# Interface edits to a minibinder against the Doc toxin

The target was Death on curing protein (Doc toxin) from Gammaproteobacteria.

Target sequence: MKVVLLPFAKEDLLEIKYYLSKESPQATKIVGQKIKKSLSLLSENPYIGTIKEDGDILEWHIPGIPYTLPYRIINNQIQVLRVFHEAQNKPSKWELNQN

Starting binder sequence: MIDIKKFKELKENLKKLVEMSEQGIEPGEYALSIKEVIEFLKNQAKEILKYNPSKKDRLKLKHFIKHGNRLKNYEALLVFVERFLEIAKKVQ

The predicted pose of the binder on its target:
């Protein structure tokens, strides 16, 4: 199934890459590879995430790094809403309208 | 009946299979039937539901009953085996 990063998720990735590139080029590569592996896993297994109480949002915790991918499945696409750092306060609802 | 022992056995076997796959090693004699594991998980999800788990856990179990046949690899099976083992422990 096609994976689409919504605008806020794209911005999150850019911020992560920028922050990590200042700390360690090796850390940037490792985190990037784990995010890419999780997106590939979601593409092959769209329903693997934890279903949330609204019944439409799923969350996938990326193994080995403190990031979660909130996403939904609509029109045979996986729409990734954010790349969320787990140390931040999780919003009560994920923003679906990003444009 | 909820089969905690088989959940633990499947968890360990799937961990080995995932590690082997990441190293490019064929499963050989360790291979598991994806279909059989899915059927076990579906049957166990239905059994666990009889114990009135929390609303969040009921959603997870029902989600698998609806969509579990779409799982394609050992890594995805391991996710659900671990998830359901933790739910099973809470209702025992």
């Amino acid at each position: 199934m096609k994976v689409v990063l919504l605008p806020f998720a794209k911005e999150d990735l850019l911020e992560i890459k920028y922050y990590l590139s200042k700390e360690s080029p090796q850390a940037t590569k490792i985190v990037g590879q784990k995010i890419k592996k999780s997106l590939s896993l979601l593409s092959e297994n769209p329903y693997i995430g934890t279903i949330k109480e609204d019944g439409d949002i799923l969350e996938w915790h990326i193994p080995g790094i403190p990031y979660t991918l909130p996403y939904r499945i609509i029109n045979n696409q996986i729409q990734v809403l954010r790349v969320f750092h787990e140390a931040q306060n999780k919003p009560s609802k994920w923003e679906l309208n990003q444009n | 009946m909820i089969d905690i022992k088989k959940f633990k056995e499947l968890k360990e076997n799937l961990k080995k299979l995932v590690e082997m796959s990441e190293q490019g090693i064929e499963p050989g004699e360790y291979a598991l039937s994806i279909k059989e594991v899915i059927e076990f998980l579906k049957n166990q999800a239905k059994e666990i539901l009889k114990y009135n788990p929390s609303k969040k856990d009921r959603l997870k179990l029902k989600h698998f009953i609806k969509h579990g046949n779409r799982l394609k690899n050992y890594e995805a099976l391991l996710v659900f085996v671990e998830r359901f083992l933790e739910i099973a422990k809470k209702v025992q």

All structures and binding effects here are model predictions, and experiments might show otherwise.

## Lys60Gln

Lys60Gln was predicted to favour interaction with the target relative to the starting design. In binder helix 3, Lys60 had packed against target Thr50. Glutamine kept that contact and added a hydrogen bond to the backbone of target Ile51, which may have outweighed the loss of binder Arg83's hydrogen bond to Thr50. This variant became the reference for comparison.

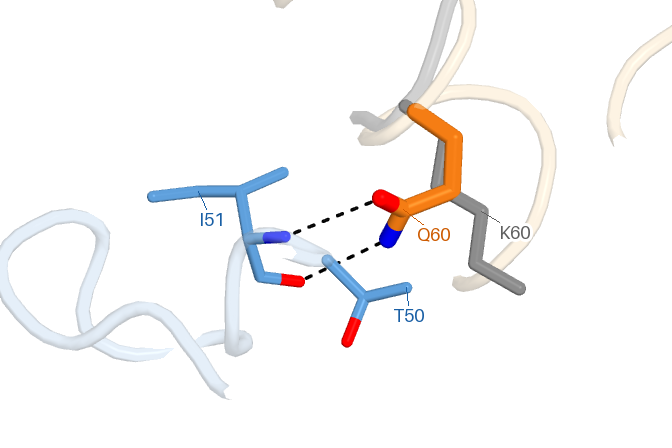
Lys60Gln beside target Thr50 and Ile51, with the old side chain in gray, the new one in orange and target residues in blue. Throughout, dashed lines are the polar contacts of just the one model drawn; the text goes by what most predictions agree on, which may be fewer bonds.

## Arg83Ile

Arg83Ile was modelled as probably a much worse binder. Arg83, in binder helix 4, had hydrogen-bonded to the backbone of target Ile48. Isoleucine is shorter and lacks both charge and a polar tip, but the variant could not be placed reliably on the target, leaving its contacts unknown. The reference was retained.

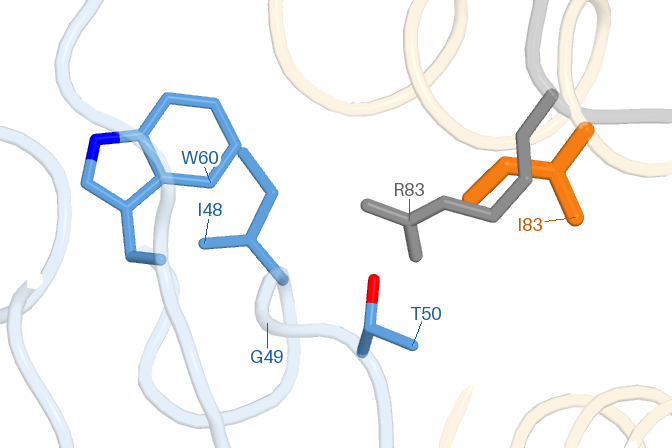
Arg83Ile with target Ile48, Gly49, Thr50 and Trp60.

## Val79Leu

Following Val79Leu, the target was expected to be bound far less well than by the reference. Both side chains, on binder helix 4, rested against target Ile48 and Trp60, so the contacts did not explain the drop. The longer leucine may have fitted this hydrophobic patch poorly. Val79 was kept.

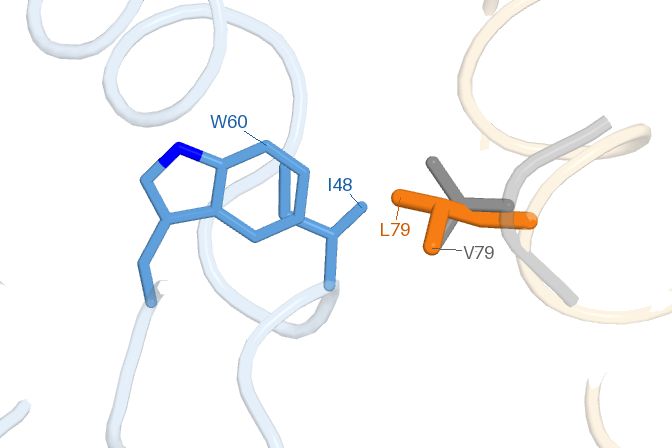
Val79Leu with target Ile48 and Trp60.

## Val79Tyr

With Val79Tyr in place, the binder appeared in the model to fall far short of the reference. No dependable binding arrangement emerged, and the edit was dropped. Together with the leucine result, this suggested little room for a side chain larger than valine against target Ile48 and Trp60.

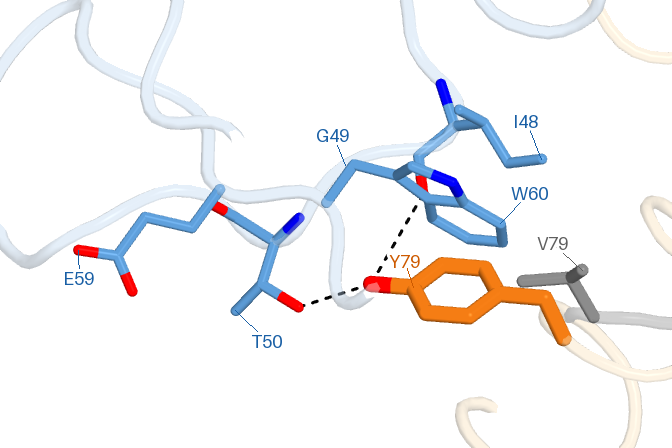
Val79Tyr with target Ile48, Gly49, Thr50, Glu59 and Trp60.

## Lys55Glu + Glu75Trp

The Lys55Glu + Glu75Trp variant was computed to bind much less strongly than the reference. In binder helix 4, tryptophan preserved Glu75's packing on target Leu41 but lost its salt bridge to target Lys37. In helix 3, Lys55 had grazed target Glu53, whereas glutamate made no lasting contact. Each edit removed a charge complementary to the target, so either could have contributed. Neither was kept.

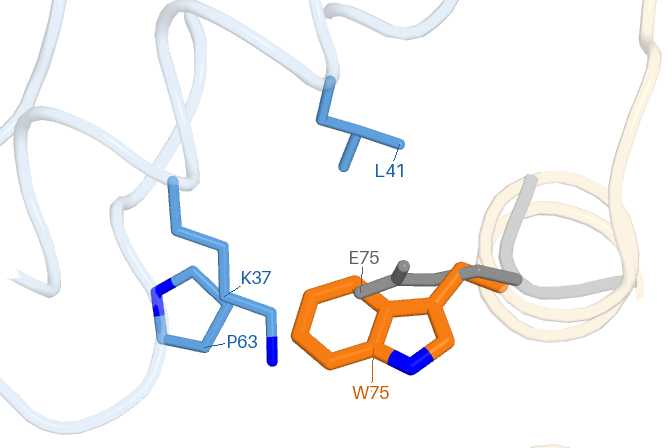
Glu75Trp with target Lys37, Leu41 and Pro63.

## Arg83Lys

Predicted affinity following Arg83Lys was essentially unchanged, and the reference stood. Lysine lost the hydrogen bond to the target Ile48 backbone and only brushed target Gly49 and Thr50. That bond therefore seemed dispensable. Given the isoleucine result, length or positive charge probably mattered more.

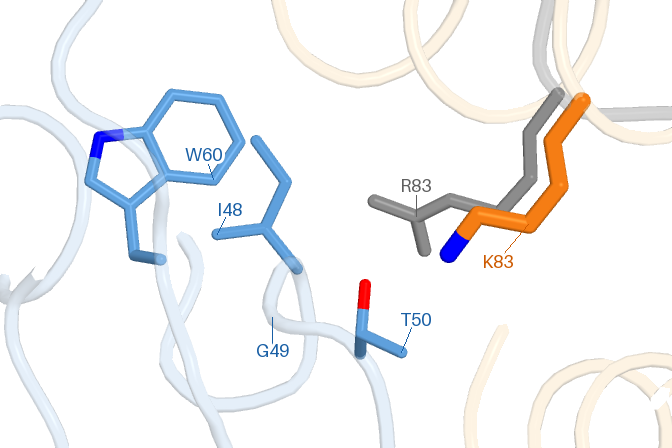
Arg83Lys with target Ile48, Gly49, Thr50 and Trp60.

## Ala76Gly

Under Ala76Gly, modelled interaction with the target was favoured. Ala76, in binder helix 4, had packed on target Asn45, while glycine made only glancing contact with Asn45 and Ile48. Binder Asn73, however, gained a hydrogen bond to Asn45. Removing the methyl group may have let these polar groups meet, offsetting glycine's usual cost in a helix. The edit joined Lys60Gln in the reference.

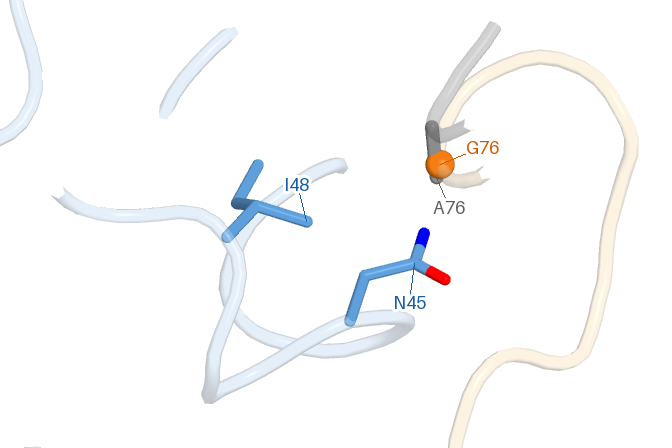
Ala76Gly with target Asn45 and Ile48.

## Leu59Tyr + Gln60Glu

The prediction marked Leu59Tyr + Gln60Glu as a much poorer binder, and both edits were discarded. The contacts of these helix 3 positions did not show why: Tyr59 still packed on target Glu53, and Glu60 kept the Thr50 contact and the Ile51 backbone hydrogen bond. The larger ring or the new negative charge could have been responsible.

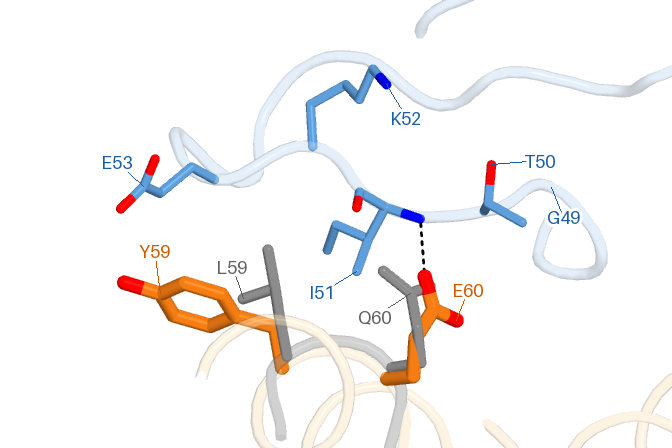
Leu59Tyr + Gln60Glu with target Gly49, Thr50, Ile51, Lys52 and Glu53.

## Leu59Gly

After Leu59Gly, the target was predicted to be bound less well than by the reference. Leucine's packing against target Glu53 disappeared, leaving a faint contact with target Ile51. Glycine offered no side chain to cover this loop and may also have loosened binder helix 3. Leu59 was kept.

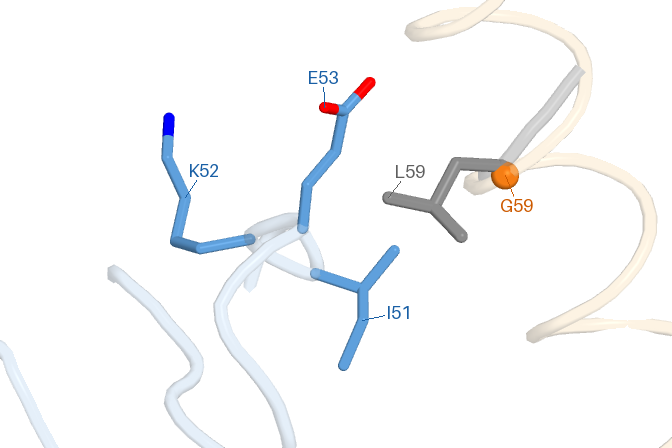
Leu59Gly with target Ile51, Lys52 and Glu53.

## Glu22Asn + His63Tyr

With Glu22Asn + His63Tyr, the modelled binder underperformed the reference. In binder helix 1, the salt bridge from Glu22 to target Lys37 gave way to a marginal contact. In helix 3, tyrosine kept His63's packing on target Tyr47 and Ile51 and reached Leu58, but lost the hydrogen bond to the Tyr47 backbone. Either polar loss might have outweighed the added packing. The pair was dropped.

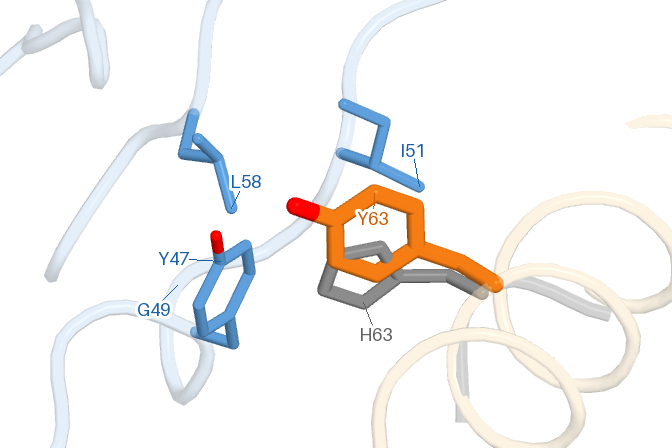
His63Tyr with target Tyr47, Gly49, Ile51 and Leu58.

## His63Arg

The His63Arg variant was expected to bind far more weakly than the reference. Arginine still lay against target Tyr47 and Ile51 but did not hydrogen-bond to the Tyr47 backbone. Binder Leu59 also lost its packing on target Glu53, and binder Gln60 its bond to the Ile51 backbone. The compact histidine, which was retained, seemed to help seat this whole stretch of helix 3.

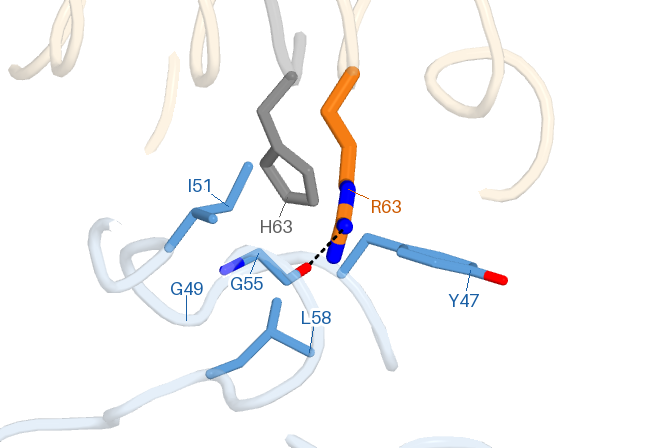
His63Arg with target Tyr47, Gly49, Ile51, Gly55 and Leu58.

## Leu59Val

Computed affinity following Leu59Val was lower, so the reference stayed. Valine only skimmed target Ile51 and Lys52 and, like glycine, lost the packing on Glu53. Hydrophobic character alone appeared insufficient here, with leucine's reach probably also needed.

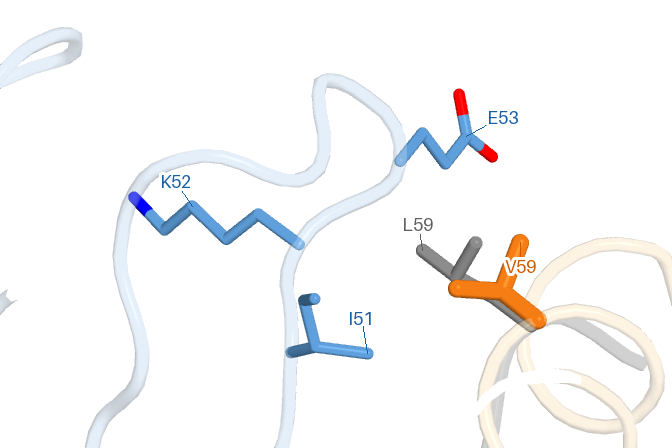
Leu59Val with target Ile51, Lys52 and Glu53.

## Leu71Tyr

Leu71Tyr was predicted to disfavour the interaction strongly. Leu71, in the binder loop between helices 3 and 4, had packed on target Asn45. Tyrosine kept this contact, packed on Tyr47 and hydrogen-bonded to the backbone of Tyr47 and Ile48. Binder Gln60 also gained packing on target Ile51, and binder Arg70 a hydrogen bond to Tyr47.

However, binder His63 lost its bond to the Tyr47 backbone. The new contacts may have displaced a more valuable one, and the edit was not kept.

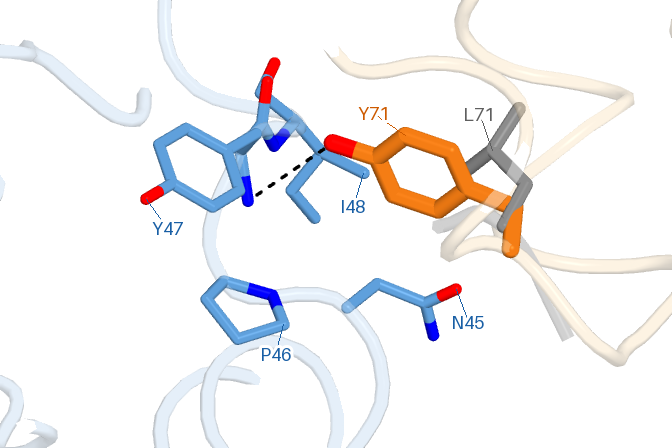
Leu71Tyr with target Asn45, Pro46, Tyr47 and Ile48.

## Gln60Asn

Gln60Asn was modelled as probably a neutral change. The shorter amide preserved the packing on target Thr50 and the hydrogen bond to the Ile51 backbone, and also packed on Ile51. Either uncharged amide seemed to suit this loop. Gln60 remained in the reference.

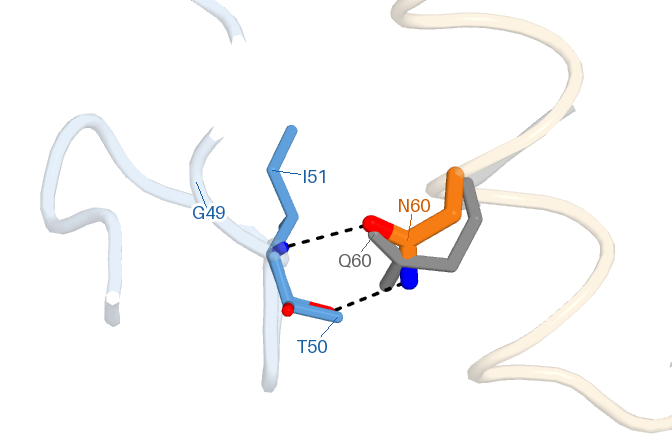
Gln60Asn with target Gly49, Thr50 and Ile51.

## Gln60Phe + His63Gln

Following Gln60Phe + His63Gln, the target was expected to be bound much less well. Phenylalanine, which has no polar side-chain group, lost the Ile51 backbone bond and the Thr50 packing, and scarcely met Ile51. Gln63 packed on target Tyr47 and Ile51 without bonding to the Tyr47 backbone. Binder Asn73 also lost its hydrogen bond to target Glu44. The edits' effects could not be separated, and both were discarded.

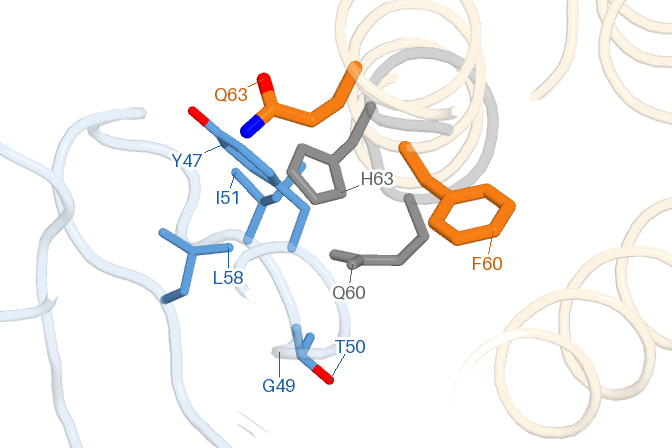
Gln60Phe + His63Gln with target Tyr47, Gly49, Thr50, Ile51 and Leu58.

## Arg83His

With Arg83His in place, the binder appeared in the prediction to trail the reference by a wide margin. The bond to the target Ile48 backbone vanished, and histidine held no stable contact with the target. Being shorter than arginine or lysine and mostly uncharged, it fitted the inference that length or positive charge mattered. Arg83 was kept.

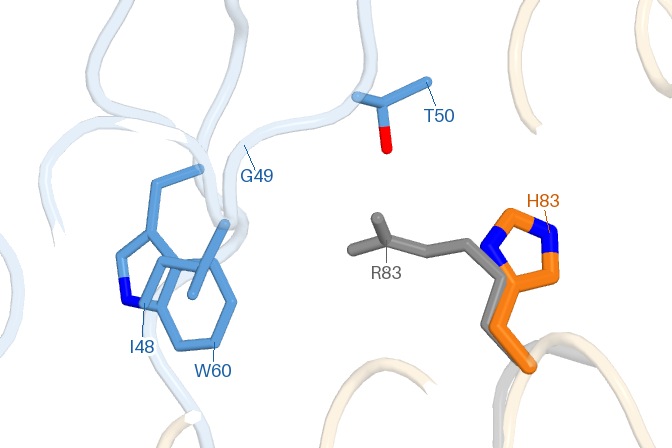
Arg83His with target Ile48, Gly49, Thr50 and Trp60.

## Asn73Leu

The Asn73Leu variant was computed to bind far less strongly than the reference and was dropped. From the binder loop before helix 4, Asn73 had hydrogen-bonded to target Glu44 and Asn45. Leucine merely packed on Glu44, and binder Glu75 lost its salt bridge to target Lys37. The amide probably both satisfied this polar patch and helped position helix 4.

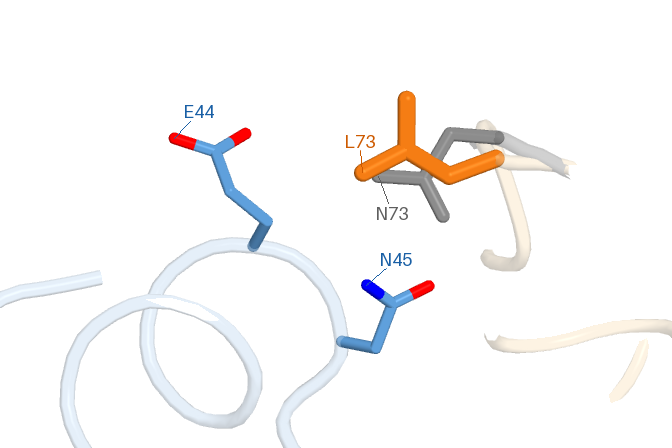
Asn73Leu with target Glu44 and Asn45.

## Leu71Ile + Arg83Val

Predicted affinity following Leu71Ile + Arg83Val was lower, and neither edit was kept. Isoleucine weakened the packing on target Asn45, while valine lost the Ile48 backbone bond and had no persistent target contact. This agreed with the other short side chains at binder position 83, although the loop edit may have contributed.

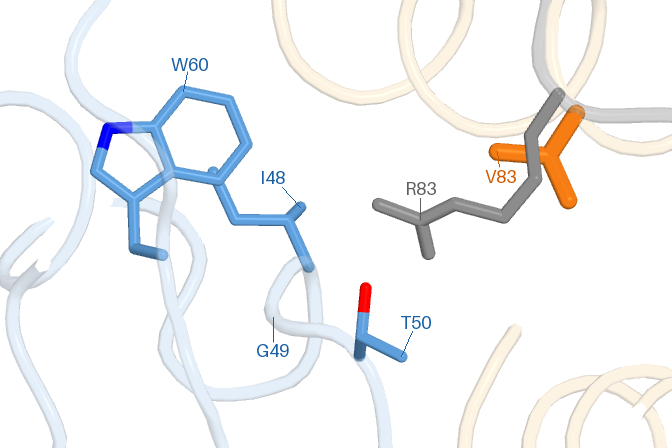
Arg83Val with target Ile48, Gly49, Thr50 and Trp60.

## Ile65Leu + Arg70Lys

Under Ile65Leu + Arg70Lys, predicted interaction with the target was favoured, and the variant became the reference. Both positions lay in binder helix 3. Neither residue at 65 steadily contacted the target, and Lys70 packed on target Tyr47 as arginine had. The gains came elsewhere: binder His63 packed on target Leu58, Val79 on Ile48, and Arg83 on Thr50. The helices may have settled more closely on the target, but neither edit could be credited alone.

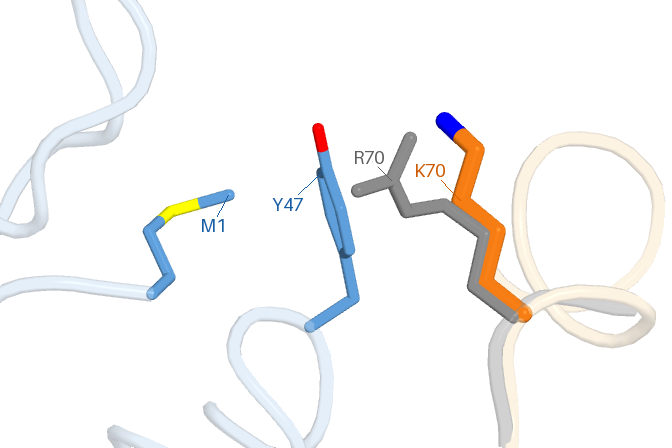
Arg70Lys with target Met1 and Tyr47.

## The resulting design

The best design carried Lys60Gln, Ile65Leu, Arg70Lys and Ala76Gly. It was predicted to bind far better than the starting design, with a confidently modelled interface.

Final binder sequence: MIDIKKFKELKENLKKLVEMSEQGIEPGEYALSIKEVIEFLKNQAKEILKYNPSKKDRLQLKHFLKHGNKLKNYEGLLVFVERFLEIAKKVQ

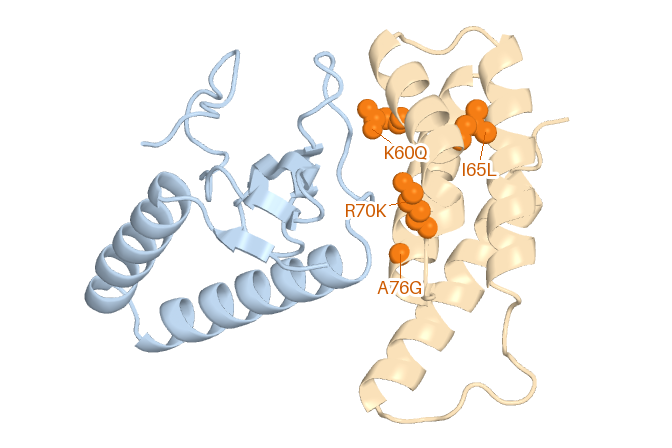
The final complex, with the target in pale blue, the binder in pale orange and side chains that differ from the start as orange spheres.

## What the target wants from a binder

The predictions favoured a binder that followed the target loop from Asn45 to Glu53 and hydrogen-bonded to its backbone. In binder helix 3, this meant an uncharged amide at 60 for target Ile51, histidine at 63 for Tyr47, and leucine at 59 to reach Glu53. Every variant that lost the His63 backbone bond fared worse. Binder His67, Lys70 and Phe80 completed the packing around Tyr47.

In the binder loop and helix 4, the predictions favoured Leu71 against target Asn45, Asn73 bonding to Glu44 and Asn45, and glycine over alanine at 76. They also favoured compact Val79 against Ile48 and Trp60, and a long, positively charged residue at 83. Binder Glu22 and Glu75 paired with target Lys37, though each was replaced only alongside another edit.

The changes to avoid, by these predictions, were added bulk at 71 or 79, shorter side chains at 59, short uncharged ones at 83, and a hydrophobic residue at 73. Extra contacts did not compensate where established hydrogen bonds or salt bridges were lost at 63 or its partners in a paired edit.